An arginine near the start of the target's chain stands out in this site, touched by both chains of the starting antibody Fv. The target is a DUF4404 family protein from Gammaproteobacteria. All structures and binding effects here are computed, not measured in a laboratory.

Target sequence: MASRDLIILLQEFESKLADLEADDAEINQEVRDARHQLRELLSNPDKVPEPDQYLLNRLASVTEHFEAEHPVLTEWLSKLSDLFSRMGL

Starting antibody: VH: QVQLVQSGAEVKKPGASVKVSCRASGYTFTNYAISWVRQAPGQGLEWMGWIWVRTGYKDYSQKLQGRVTMTTDTSTNTVYMELRTLQSDDTAVYYCARIHDGVVPLPPEEEKAVWGQGTTVTVSS VL: DVVMTQSPLSLPVTLGQPASISCRSSQSLVNDFGNNMLNWFQQGPGQSPRRLIYKASTRDSGVPDRFSGSGSGTDFTLKISRVEAEDVGVYYCMQAVDWRYTFGGGTKVEIK

Folding the sequences together gives this model.
């Protein structure tokens, strides 16, 4: 049902976000919010996860802040956006 | 160094349950999934299921659905596999493994597959 | 489930000679990003398996370069360029394109 690639990307993204920390409390809260949304998407394995534009924007904001030290986030975001576009056409 | 160390051998009667543990060390336990694979005597490898440690997201092989449960304890870096309603054809060596075949490449040591030493479970009347 | 078929079942080899193992899948192993999601594992006598190859052609860390993987779609090959004594054991292919991984039946490599 759900694509293995989609679920793997969401899991990898959530796992990486758990390791991030900034000096700015607002950025750290944005990371926690993004993690919560990802975990909500993954909470029902029988349902296809449907990321929305709000989550994608939040992940992009987090990625921009951390990408110099964590370039894998940019790759994950790009691949997730590709899958989302195919799902939504 | 990355290791997966499993609990010792078990002998069980038909109808019983077994719970095998797999303790991880040398890497960030919560960033990976753990798979369980079994091998009956003289037979090939059979995938049983996997669990993503941090999120608890899991899937089991269709054959074992309803009889298997996988759980984690992040305070001890341990994954558990419980197989219920044992029958003689569940006699096998049970392995845990970190098999990461992700979408985005990781550094080689983070991509490397790692297997536990195996746990022999014997089901006999 | 994706069915994985290996050949041959048994492969007697001469030390120092090449060996080749075939793996065929019942459906394409190409994922959404164009990768061939095929793993090769080796299991020596009395040992845990170890991964040799993932994504059809990438060697895992620490695997000697005499092992190589090739193929795409539904047909895959593992090659050993020069067989050494430590290469005896059973070789398994495994698909990772689907959630529910499936293994081939195994190919036993032994020295003749």
């Amino acid at each position: 049902m759900a694509s293995r690639d989609l679920i793997i990307l969401l899991q990898e993204f959530e796992s990486k976000l758990a390791d991030l920390e900034a000096d700015d409390a607002e950025i750290n809260q944005e990371v926690r919010d993004a993690r919560h949304q990802l975990r909500e998407l993954l909470s029902n394995p029988d349902k296809v996860p449907e990321p929305d534009q709000y989550l994608l924007n939040r992940l992009a904001s987090v990625t921009e802040h951390f990408e110099a030290e964590h370039p894998v986030l940019t790759e994950w975001l790009s691949k997730l956006s590709d899958l989302f576009s195919r799902m939504g056409l | 160094q990355v290791q997966l160390v499993q609990s010792g051998a078990e002998v069980k009667k038909p109808g019983a349950s077994v719970k095998v543990s797999c303790r991880a060390s040398g890497y960030t336990f919560t960033n990976y999934a753990i798979s369980w694979v079994r091998q009956a005597p003289g037979q090939g490898l059979e995938w049983m299921g996997w669990i993503w440690v941090r999120t608890g997201y899991k899937d089991y092989s269709q054959k074992l659905q309803g009889r298997v449960t996988m759980t984690t304890d992040t305070s001890t870096n341990t994954v558990y596999m419980e197989l219920r309603t044992l029958q003689s054809d569940d006699t096998a060596v049970y392995y845990c493994a970190r098999i990461h075949d992700g979408v985005v490449p990781l550094p080689p040591e983070e991509e490397k597959a790692v297997w536990g030493q195996g746990t022999t479970v014997t089901v006999s009347s | 489930d994706v069915v994985m078929t290996q050949s041959p079942l048994s492969l007697p080899v001469t030390l120092g000679q090449p060996a080749s193992i075939s793996c065929r899948s019942s459906q394409s192993l190409v994922n959404d990003f164009g990768n061939n999601m095929l793993n090769w594992f080796q299991q020596g006598p009395g040992q845990s398996p170890r991964r040799l190859i993932y994504k059809a052609s990438t060697r895992d860390s620490g695997v000697p370069d005499r092992f190589s993987g090739s193929g795409s779609g539904t047909d895959f090959t593992l090659k050993i360029s020069r067989v050494e004594a430590e290469d005896v054991g059973v070789y398994y292919c495994m698909q990772a394109v689907d959630w529910r991984y499936t293994f081939g039946g195994g190919t036993k490599v032994e020295i003749k």

Numbering runs sequentially along each chain. Antibody residues are marked heavy or light, and unmarked residues belong to the target. Each round mutates the template, the best design so far.

## Round 1: light F33H

Light F33 rests against target D5, L9, K79 and L83. Can histidine take its place?

Predicted affinity decreases, and the template stays. The mutant cannot be placed reliably, but a polar ring may be a poor match for the leucines here.

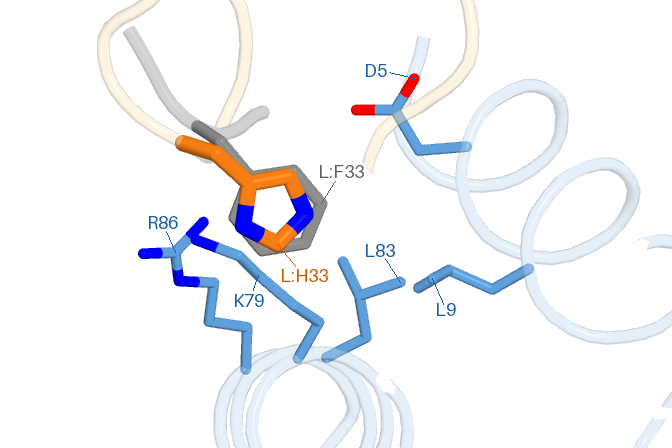
Light F33H near target D5, L9, K79 and L83, with the old side chain gray, the new one orange and target residues blue. Each close-up shows one of several predicted models, with close polar atoms joined by dashes; only those that persist from model to model count as bonds in the text.

## Round 2: light D32E, F33L and V97A

Light D32 hydrogen-bonds with S3, D5 and R86, light F33 covers the leucine patch, and light V97 grazes R4. What if all three change?

Predicted affinity holds steady, and none is kept. Light E32 trades the S3 bond for contact with A2, light L33 still meets K79 and L83, and light A97 remains peripheral. Light position 33 may need hydrophobicity more than a ring.

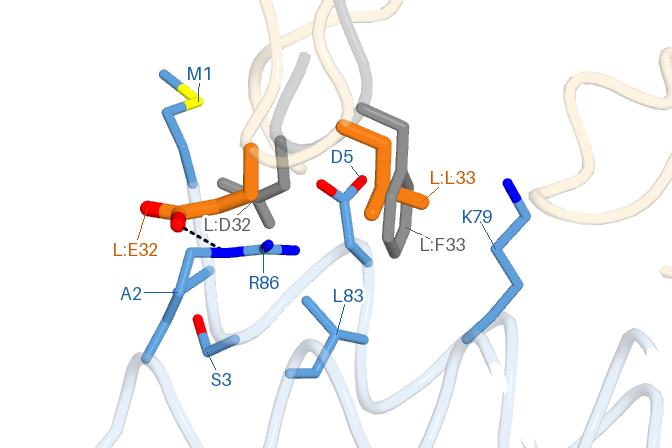
Light D32E and F33L near target S3, D5, K79, L83 and R86.

## Round 3: heavy D101H

Heavy D101 makes a backbone hydrogen bond with R4. What does histidine do here?

There is little change in predicted affinity, so the template stands. Heavy H101 finds no lasting partner, and the bonds from heavy H100 to E12 and light A96 to R4 disappear. New packing of light W99 on I8 may partly compensate.

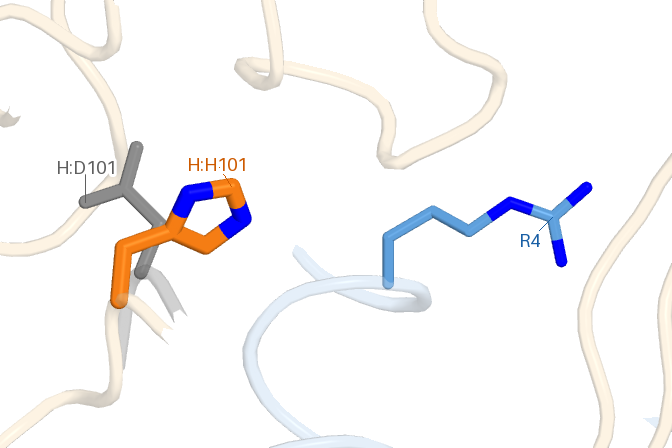
Heavy D101H beside target R4.

## Round 4: heavy D101H and light A96D

Like heavy D101, light A96 has a backbone hydrogen bond with R4. What happens when the same histidine mutation is paired with aspartate at light 96?

Predicted affinity increases, and both mutations enter the template. Heavy H101 only brushes E12, and light D96 has no stable contact in this model. Nearby, heavy V103 reaches E12, while light W99 exchanges I7 for D5 and I8. Since histidine alone is neutral, the aspartate or the pairing seems responsible, perhaps by repositioning negative charge near R4.

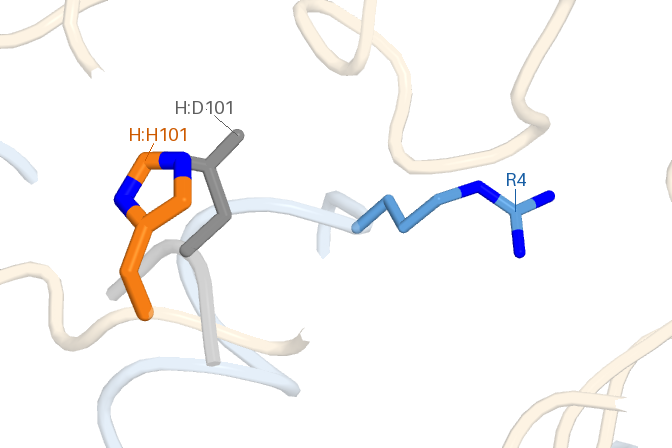
Heavy D101H with target R4.

## Round 5: heavy R54G

Heavy R54 forms a salt bridge with E14 but lies near the like-charged R35. What follows from removing its side chain?

The result is an increase in predicted affinity, and glycine is carried forward. Heavy G54 makes a backbone hydrogen bond with R39. That bond and relief from repulsion plausibly outweigh the lost salt bridge.

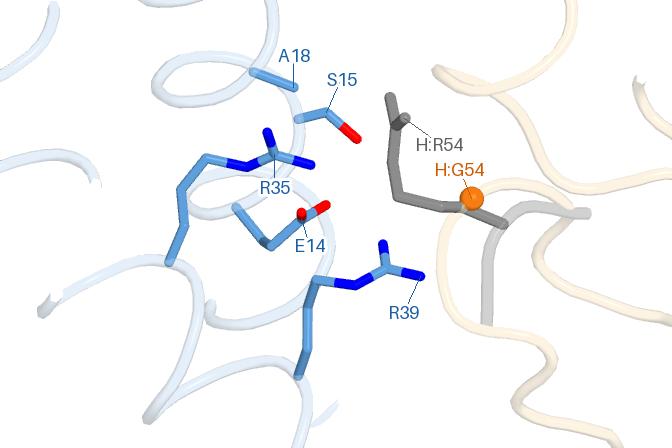
Heavy R54G near target E14, R35 and R39.

## Round 6: heavy N31H

Heavy N31 lies against S15 and hydrogen-bonds to D19. How does histidine compare?

Predicted affinity is about the same, and asparagine stays. Heavy H31 preserves both contacts and adds a bond to the S15 backbone, which may merely replace a bond to water.

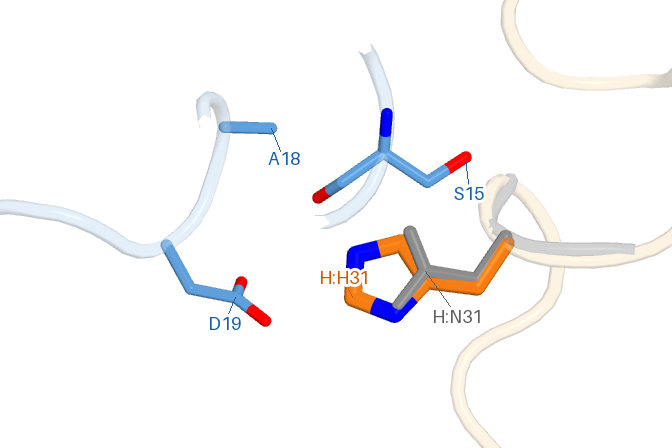
Heavy N31H near target S15, A18 and D19.

## Round 7: heavy T28M

Heavy T28 only skims D19. Does a longer side chain matter?

Predicted affinity stays level, leaving the template as it is. Methionine also just skims D19, suggesting that this position is too peripheral to contribute much.

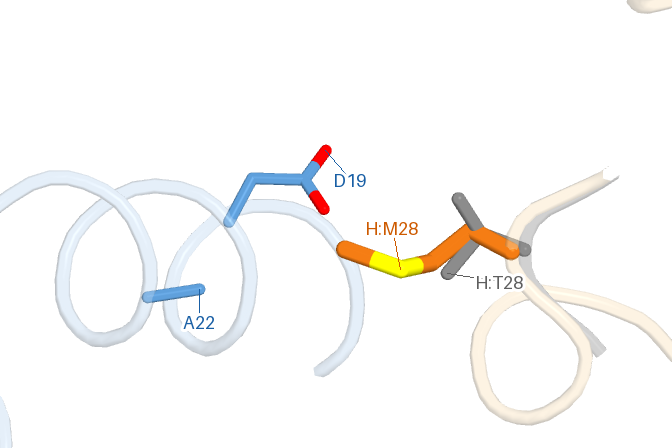
Heavy T28M near target D19 and A22.

## Round 8: heavy Y57P, K58P and V104F

Heavy Y57 contacts I7, P45 and V48, while heavy K58 has no regular partner. Heavy V104 nestles against E75, W76 and K79, with a backbone bond to E12. What do two prolines and a phenylalanine bring?

Predicted affinity decreases sharply, and all three are discarded. No dependable binding geometry emerges. The prolines could distort the backbone, or phenylalanine could crowd W76, but no single mutation can be blamed.

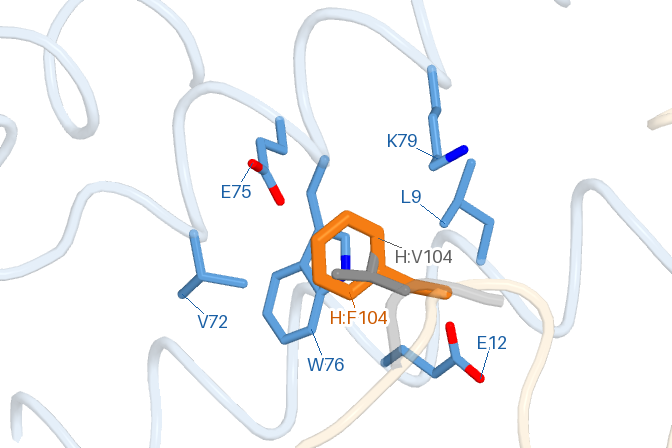
Heavy V104F near target E12, E75, W76 and K79.

## Round 9: heavy N31M and D59Q

Heavy N31 touches S15 and bonds to D19, and heavy D59 forms a salt bridge with R4. How do methionine and glutamine fare?

Predicted affinity hardly moves, and neither is adopted. Heavy M31 retains only S15, and heavy Q59 grazes P45. New hydrogen bonds from heavy T30 to S15 and light N31 to D5 may offset the losses.

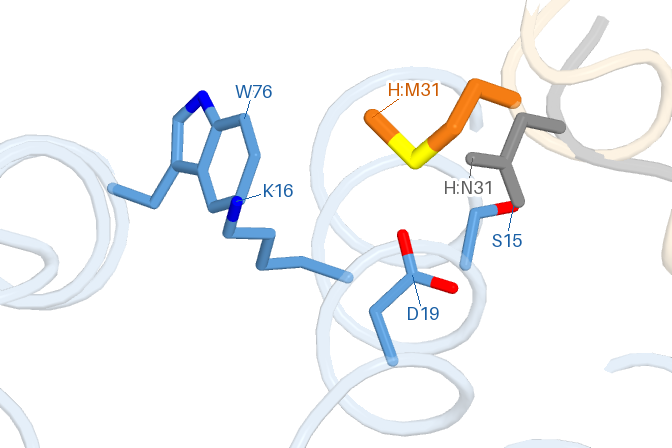
Heavy N31M near target S15, K16 and D19.

## Round 10: light W99T

Light W99 leans on R4 and I8 and hydrogen-bonds to D5. What does the much smaller threonine do?

It increases predicted affinity and joins the template. Light T99 touches only R4, but heavy H101 gains a backbone bond with R4, heavy T30 gains one with S15, and heavy Y57 reaches L42. Although other contacts lapse, including the heavy D59 salt bridge, less bulk may let the antibody settle more favorably.

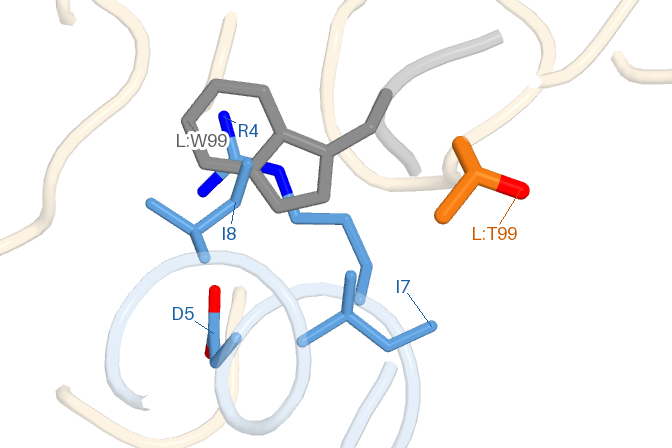
Light W99T near target R4, D5, I7 and I8.

## Round 11: light M37L

Light M37 scarcely reaches R4. Does branched leucine make a difference?

With predicted affinity essentially unchanged, methionine remains. Light L37 sits against R4, and heavy H100 and V103 meet I8. Losing the contacts from heavy H101 to R4 and heavy T55 to Q11 may cancel that packing gain.

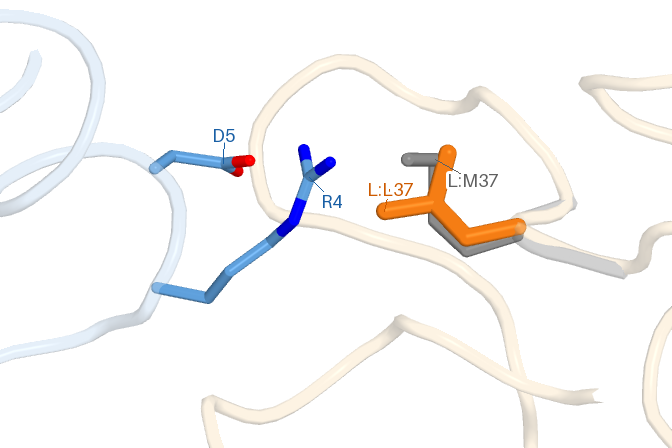
Light M37L beside target R4 and D5.

## Round 12: heavy N31H, light N35D and light M37L

Heavy N31 now only brushes S15 and D19, light N35 has no consistent contact, and light M37 grazes R4. What comes of mutating them together?

Predicted affinity increases, and the template takes all three. Heavy H31 lies against S15 and K16 and bonds to D19 and the S15 backbone, while light L37 meets R4. Light D35 has no steady partner but might act through longer-range electrostatics. The other two mutations are each neutral on earlier templates, so the credit cannot be assigned.

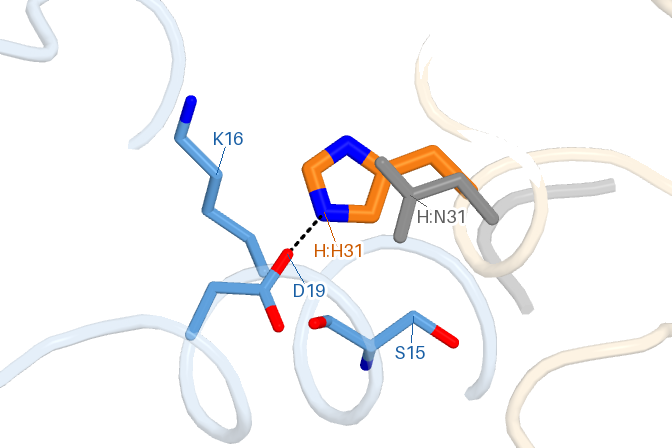
Heavy N31H near target S15, K16 and D19.

## Round 13: light D96N

Light D96 now holds R4 through a salt bridge and a backbone hydrogen bond. Can uncharged asparagine substitute?

A decrease in predicted affinity follows, so aspartate stays. Light N96 keeps the backbone bond but loses the salt bridge. Because the two side chains are so alike in shape, charge is the likely explanation.

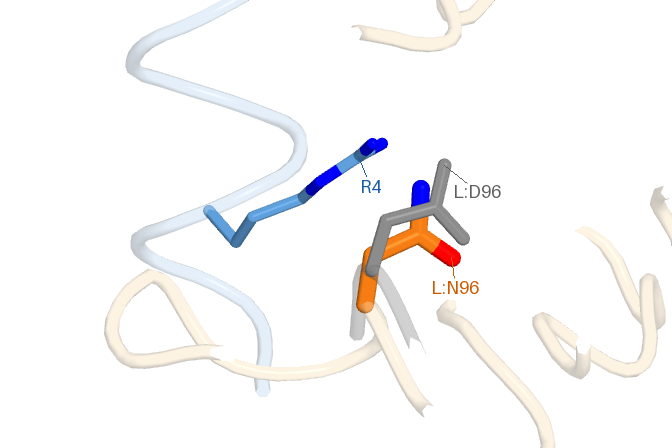
Light D96N beside target R4.

## Round 14: heavy T30N and light N31D

Heavy T30 has a backbone bond with S15, and light N31 touches and hydrogen-bonds to D5. How do these polar swaps play out?

Predicted affinity is comparable, and the template is retained. Heavy N30 preserves the backbone bond. Light D31 still touches D5 but replaces the hydrogen bond with a like-charge encounter. The contacts do not explain why this is tolerated.

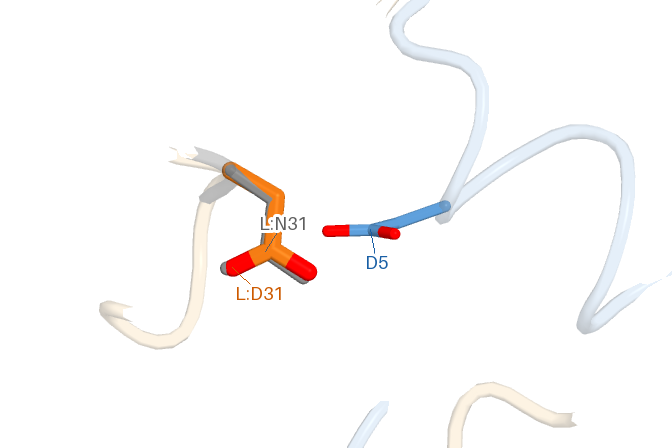
Light N31D beside target D5.

## Round 15: heavy V103L

Heavy V103 fits against D5, L9 and K79. What does one more carbon do?

Predicted affinity decreases, and valine is kept. Leucine gains I8 and a backbone bond with E12 but leaves K79. Heavy T30 also loses its S15 bond and light L37 its R4 packing, suggesting that the extra bulk shifts the wider interface.

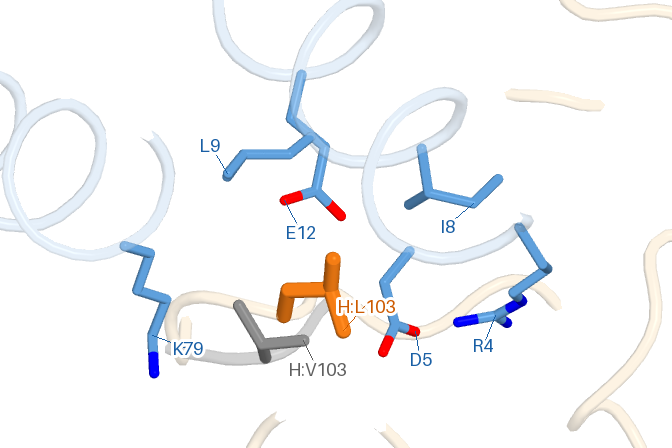
Heavy V103L near target D5, I8, L9, E12 and K79.

## The resulting design

Which design comes out ahead? It is the round 12 template, carrying heavy N31H, R54G and D101H with light N35D, M37L, A96D and W99T. Predicted affinity increases greatly over the start, though confidence in the modelled interface is moderate.

Final antibody: VH: QVQLVQSGAEVKKPGASVKVSCRASGYTFTHYAISWVRQAPGQGLEWMGWIWVGTGYKDYSQKLQGRVTMTTDTSTNTVYMELRTLQSDDTAVYYCARIHHGVVPLPPEEEKAVWGQGTTVTVSS VL: DVVMTQSPLSLPVTLGQPASISCRSSQSLVNDFGDNLLNWFQQGPGQSPRRLIYKASTRDSGVPDRFSGSGSGTDFTLKISRVEAEDVGVYYCMQDVDTRYTFGGGTKVEIK

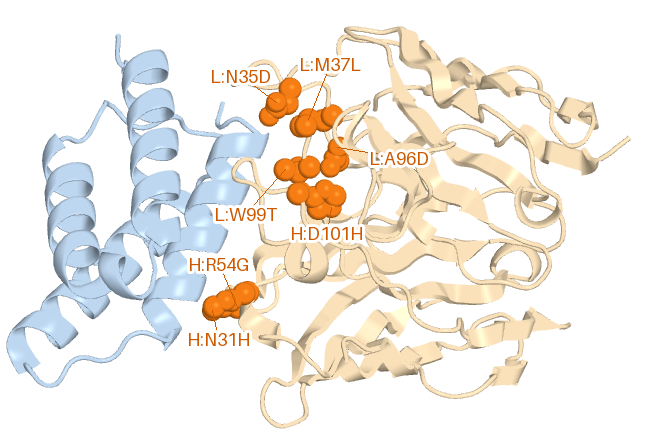
The final complex, with the target pale blue, the antibody pale orange and side chains that differ from the start as orange spheres.

What does this target want from a binder? The predictions favor surrounding target R4 with a negative charge at light 96 and a compact side chain at light 99. The patch around L9, W76, K79 and L83 appears to suit hydrophobic residues: phenylalanine or perhaps leucine at light 33, and valines at heavy 103 and 104. Aromatic heavy W50, W52 and Y57 cover I7, I8, Q11 and E12, though none is tested alone. Glycine is favored at heavy 54, near R35 and R39, and histidine at heavy 31 fits S15 and D19 as part of a combination.

The predictions argue against histidine at light 33, arginine at heavy 54, neutralizing light 96, extra bulk at light 99 or heavy 103, and combining prolines at heavy 57 and 58 with phenylalanine at heavy 104.